Researcher: How does a nanobody grip a surface where charged and amide side chains are mixed with hydrocarbon patches? That is the problem posed by this mostly helical site on RibT, a riboflavin biosynthesis protein from Sinobaca.

The target sequence is MFMKFKPAQRKIAMGLLSYTPEEKSIKLLLETVQKYETESSWELFLWKEKEDIVGVIGIVNETENTVRLQHLCINPSYRGEGLGRKMVEVMQQRLQKNMVPSDAVKSFLESCQQEETQST

The starting nanobody is QVQLQESGGGLVQPGGSLRLSCAASGLISIFSTMSWYRQAPGKERELVATTRNTDGSTQYADSVKGRFTISRDNAKNTVSLQMNSLKPEDTAVYYCNLKQTLLGKKSEYWGQGTQVTVSS

Modeller: All structures and outcomes here are computed, and none of these binders has been made or assayed. Numbering runs sequentially along each chain, without an antibody scheme. Each design makes swaps in the reference, the best binder so far, initially the starting nanobody.

Researcher: What do T54S in CDR2 and T101S in CDR3 do?

Modeller: Predicted binding is about the same, so the reference stays. Each serine keeps threonine's hydrogen bond, 54 to target Q113 and 101 to target E116, suggesting that the methyl groups add little.

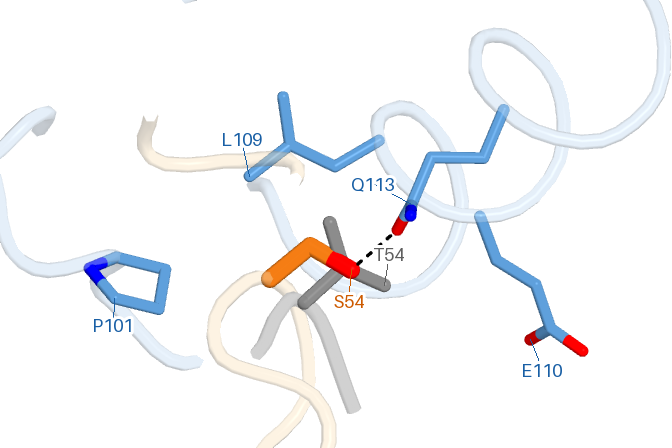
T54S near target L109 and Q113, with the old side chain gray, the new one orange and target residues blue. In every panel, a dashed line is a polar contact in that particular model; the text goes by what most predictions agree on, which may be fewer bonds.

Researcher: And T54Y alone?

Modeller: It comes out ahead in the prediction and becomes the reference. Threonine touches target L109 and hydrogen-bonds to Q113. Tyrosine gives up that bond but lies against L109, E110 and Q113, so broader coverage of the helix probably outweighs the loss.

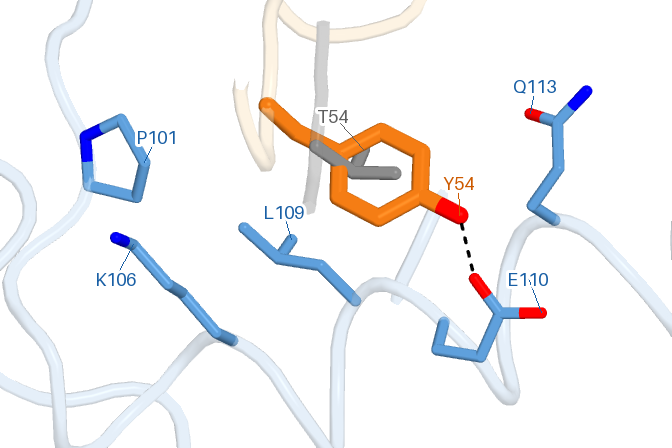
T54Y beside target L109, E110 and Q113.

Researcher: What about L27Q with I30Y, both in CDR1?

Modeller: Predicted binding is far weaker. Glutamine bonds to the backbone of target Q92 but loses leucine's contacts with Q93 and K97. Tyrosine reaches target L69 and V88 while leaving L109. Polar groups may be displacing useful nonpolar contact, but either swap could be responsible.

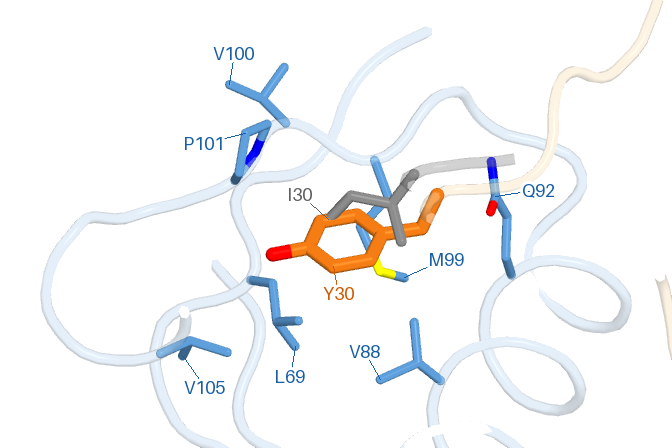
I30Y among target L69, V88, M99 and P101.

Researcher: Suppose Y54T is combined with T101S?

Modeller: The pair falls behind in the prediction. Threonine regains the bond to target Q113 but covers less helix, while S101 loses the hydrogen bonds to target R85 and E116. Both loops give something up.

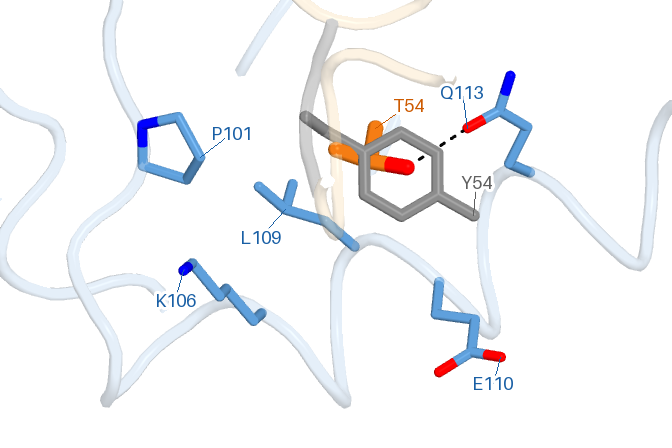
Y54T near target L109, E110 and Q113.

Researcher: How do L102T and L103F fare in CDR3?

Modeller: Predicted binding is stronger, and both enter the reference. T102 only grazes target E89, which leucine rested against. F103 keeps the backbone bond to E89 and the contacts with target E89, V90 and Q93. The ring may fill that surface better, though the contacts alone don't explain the gain.

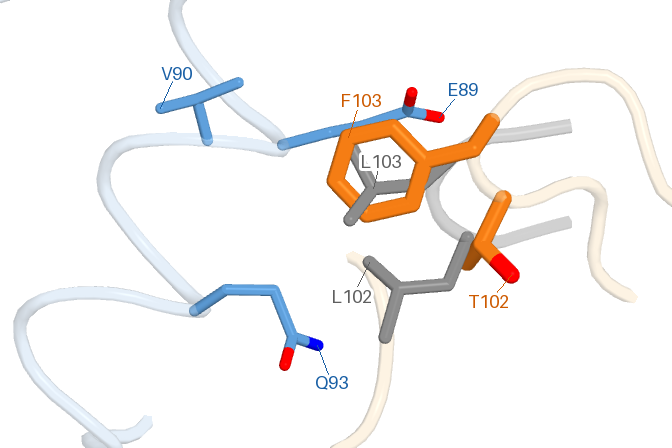
L102T and L103F by target E89, V90 and Q93.

Researcher: What follows from I28Q in CDR1 and D55M in CDR2?

Modeller: This design comes out behind in the prediction. Q28 keeps the backbone bond to target Q92 and adds one to N98. Methionine removes a negative charge near target E110 and settles against L109 and E110, but binder Y54 loses those same partners, perhaps crowded out.

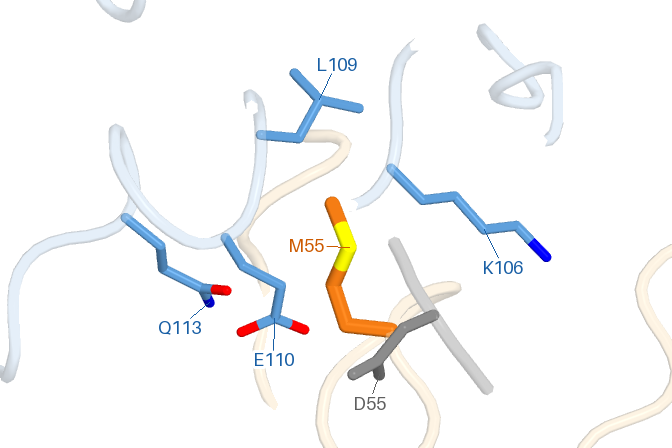
D55M next to target L109 and E110.

Researcher: And valines in CDR1, L27V and I28V?

Modeller: The prediction hardly moves, and neither is kept. V27 retains leucine's contacts with target Q96 and K97 and adds Q92, while 28 still bonds through its backbone. Smaller hydrocarbon side chains seem tolerable here.

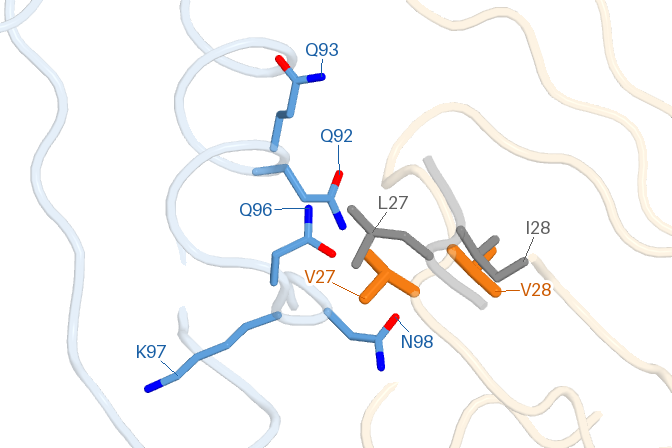
L27V and I28V along target Q92, Q96, K97 and N98.

Researcher: What about F31Y in CDR1 with T101N?

Modeller: Predicted binding weakens. Tyrosine bonds to the backbone of target L109 but loses phenylalanine's contacts with V88 and C112, a nonpolar patch that may not suit a hydroxyl. N101 also loses contact with target E116, so the cause is uncertain.

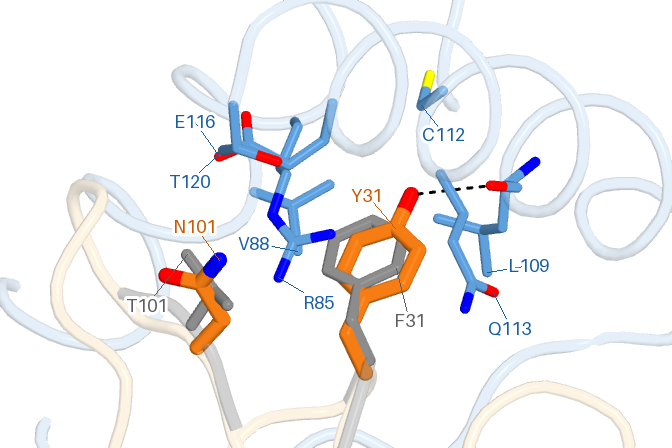
F31Y and T101N near target R85, V88, C112 and E116.

Researcher: How does R52T in CDR2 do alongside F103V?

Modeller: It trails the reference in the prediction. Binder R52 only brushes target E110, and threonine finds no lasting partner. V103 loses the backbone bond to target E89 and the contacts with V90 and Q93, making it the likelier cause.

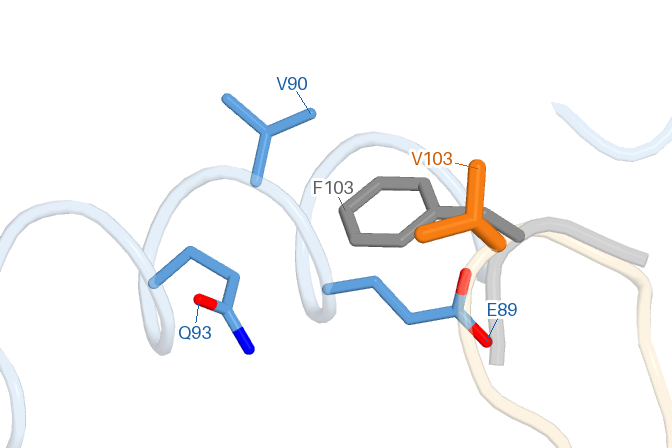
F103V opposite target E89, V90 and Q93.

Researcher: What does Y54T do by itself?

Modeller: Predicted binding is weaker. The hydrogen bond to target Q113 returns, but the ring's spread across E110 and Q113 goes. With no accompanying swap, this supports valuing coverage over that bond.

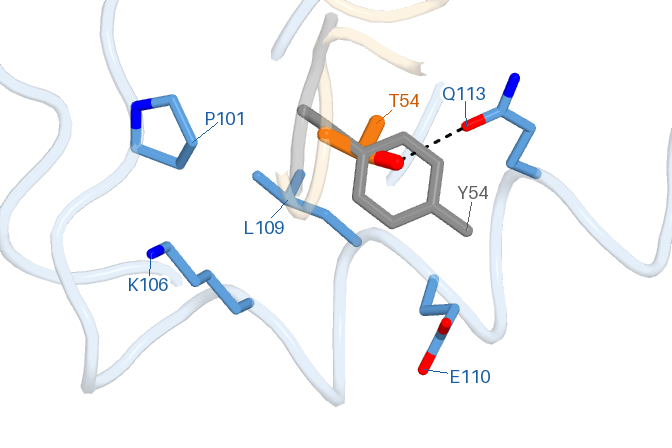
Y54T facing target L109, E110 and Q113.

Researcher: And L27N?

Modeller: It lands far behind in the prediction. Leucine lies against target Q96 and K97, whereas the asparagine variant cannot be placed reliably, so its contacts are unknown. The two are similar in size, which points to polarity as the problem.

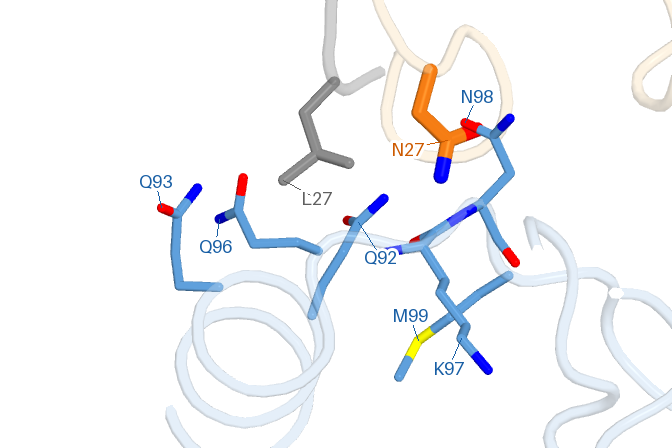
L27N laid onto the earlier design's pose, near target Q96 and K97.

Researcher: What happens with L27W and T102F?

Modeller: Predicted binding strengthens, and this becomes the reference. Tryptophan extends from target Q96 and K97 to Q92, Q93 and N98, and hydrogen-bonds to Q96. F102 meets target E89 and Q93, where threonine made little contact. Rings can lie along the carbon stems of polar side chains, and either swap may contribute. Binder framework R72 also gains a bond to target N98.

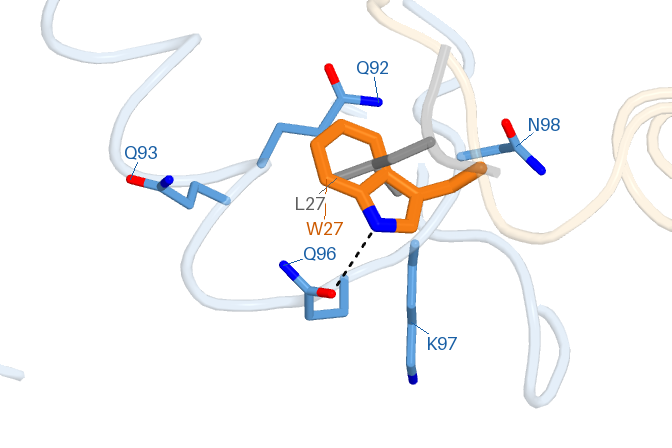
L27W against target Q92, Q93, Q96, K97 and N98.

Researcher: What about G26D and F31L in CDR1?

Modeller: They come out level in the prediction and are not kept. Glycine only skims target N98, and aspartate makes no consistent contact. L31 holds target R85 and L109, loses V88 and C112, and bonds to Q113 through its backbone, so a ring seems optional.

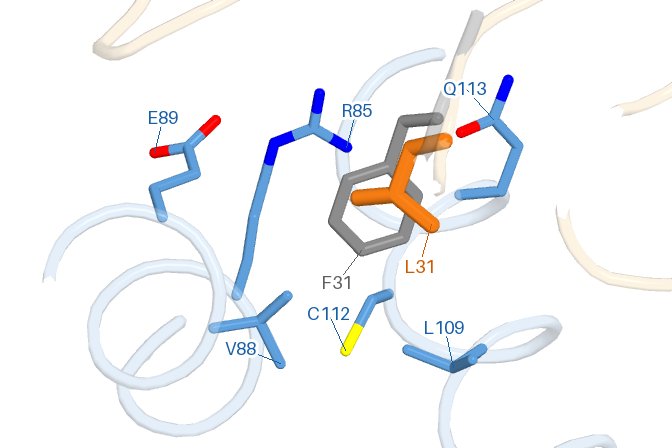
F31L near target R85, V88, L109 and C112.

Researcher: And W27T?

Modeller: Predicted binding is weaker. Threonine scarcely reaches the target stretch from Q92 to N98 that tryptophan covers. Binder R72 and N74 also lose their bonds to N98, suggesting that the large ring helps seat its surroundings.

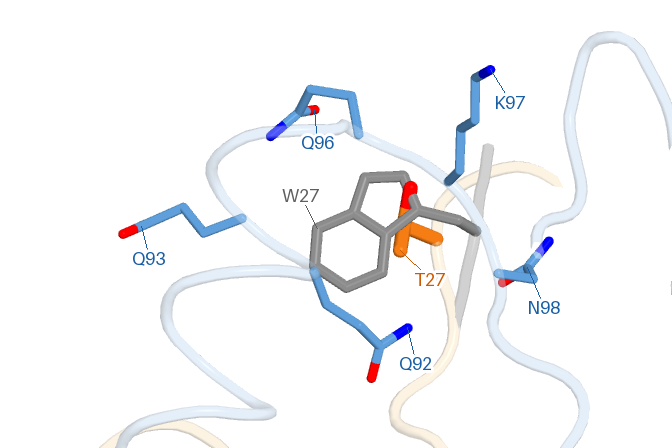
W27T beside target Q92, Q96, K97 and N98.

Researcher: How do I28H and T101V compare?

Modeller: Predicted binding is essentially unchanged, so the reference stands. Position 28 keeps its backbone bonds to target Q92 and N98, and 101 keeps its own to R85, with valine also touching E116. Such bonds need no particular side chain, which probably explains the tolerance.

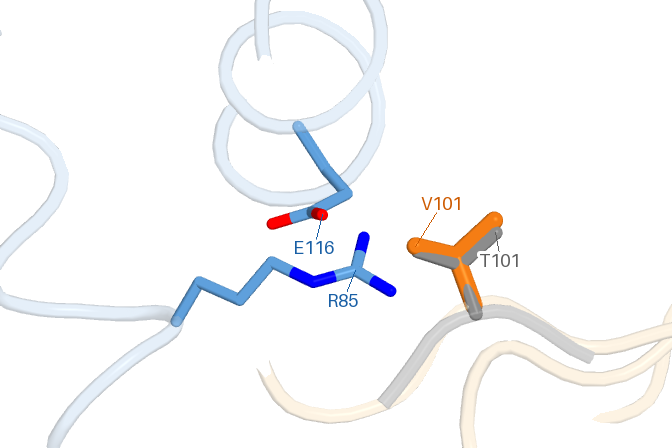
T101V between target R85 and E116.

Researcher: What does W27H do?

Modeller: It comes out far behind in the prediction. Histidine keeps the hydrogen bond and contact with target Q96 but loses Q92, Q93, K97 and N98. A small polar ring apparently cannot replace tryptophan's broad, mostly nonpolar face.

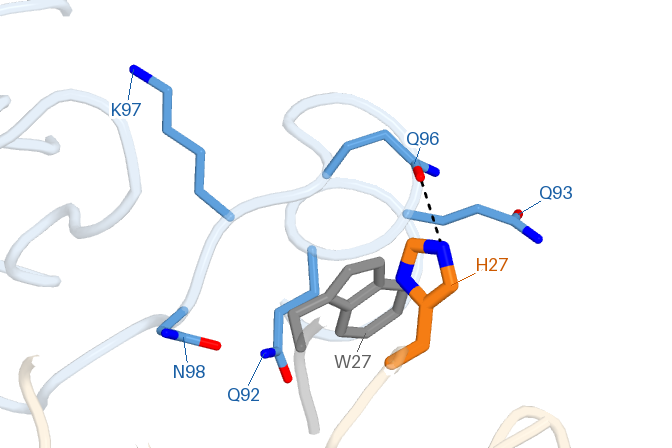
W27H by target Q96 and its neighbors.

Researcher: And I30F?

Modeller: It ties in the prediction and is not adopted. Phenylalanine adds target L69, V88, V100 and L109 to isoleucine's M99 and P101. However, binder F31 loses target L109 and C112, so the neighboring rings may simply compete for space.

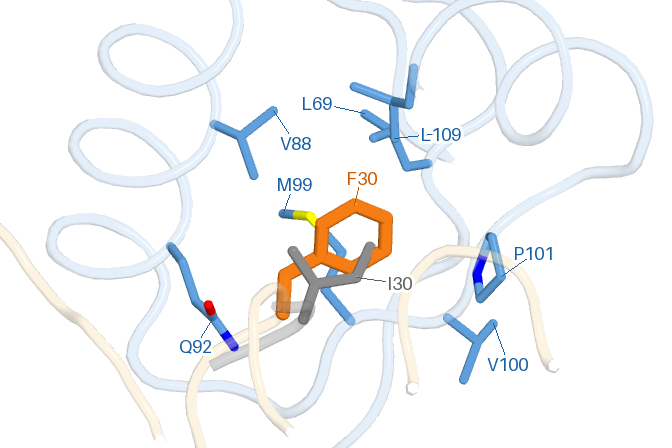
I30F among target L69, V88, M99, P101 and L109.

Researcher: What about I30T with F103W?

Modeller: Predicted binding is weaker. T30 adds a hydrogen bond to target Q92 but leaves M99 and P101, while W103 loses target Q93. A new salt bridge from binder R52 to target E110 does not make up the difference, and either lost contact could matter.

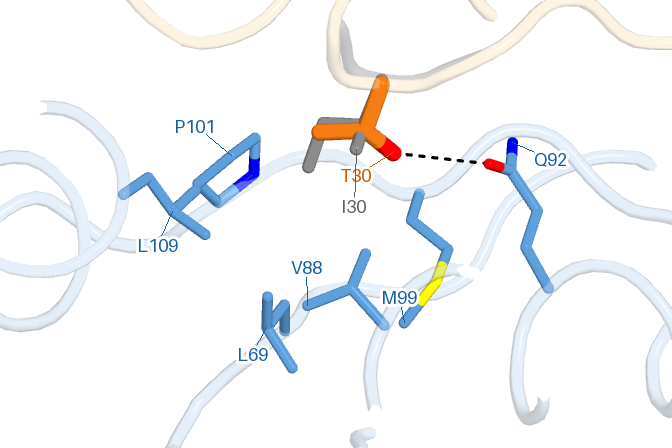
I30T near target Q92, M99 and P101.

Researcher: And I28A?

Modeller: There is no clear change in predicted binding, and the reference stays. Alanine makes the same backbone bonds to target Q92 and N98 as isoleucine, so the main chain appears to do the work.

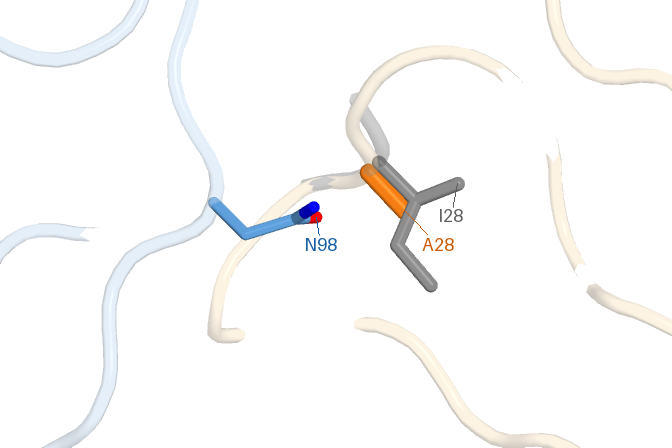
I28A near target N98.

Researcher: Which design is best overall?

Modeller: The one carrying L27W, T54Y, L102F and L103F. Its predicted binding is far stronger than the starting nanobody's, and its interface is modelled with confidence.

Its sequence is QVQLQESGGGLVQPGGSLRLSCAASGWISIFSTMSWYRQAPGKERELVATTRNYDGSTQYADSVKGRFTISRDNAKNTVSLQMNSLKPEDTAVYYCNLKQTFFGKKSEYWGQGTQVTVSS

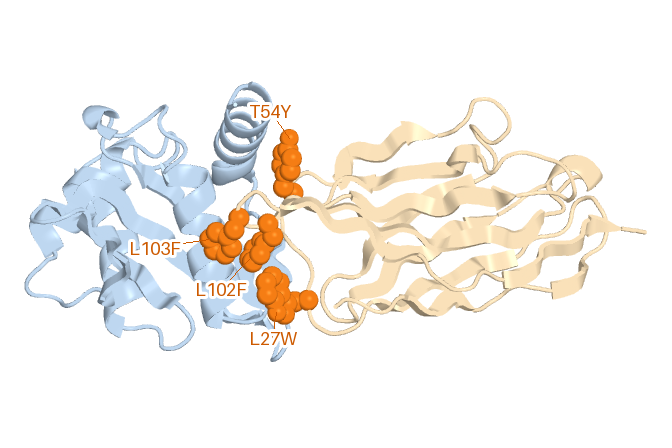
The final complex, with the target pale blue, the binder pale orange and side chains that differ from the start as orange spheres.

Researcher: So what does this target want from a binder?

Modeller: The predictions favor broad, largely nonpolar side chains, even against polar target residues. That means binder W27 across target Q92, Q93 and Q96 to N98, Y54 over target L109 and E110, and phenylalanines at 102 and 103 along the target helix from E89 to Q93, though the CDR3 evidence comes from paired swaps. Binder 30 and 31 suit hydrophobic side chains facing the target's M99 and P101, and V88 and L109, respectively. Binder 28 and 101 bond through their backbones and accept some variety, while framework R72 and N74 bond to target N98.

The predictions argue against small or polar replacements for tryptophan at 27, threonine at 54 and, less certainly, valine at 103 or hydroxyls at 30 and 31. Above all, they discourage giving up a well-covered surface for an extra hydrogen bond.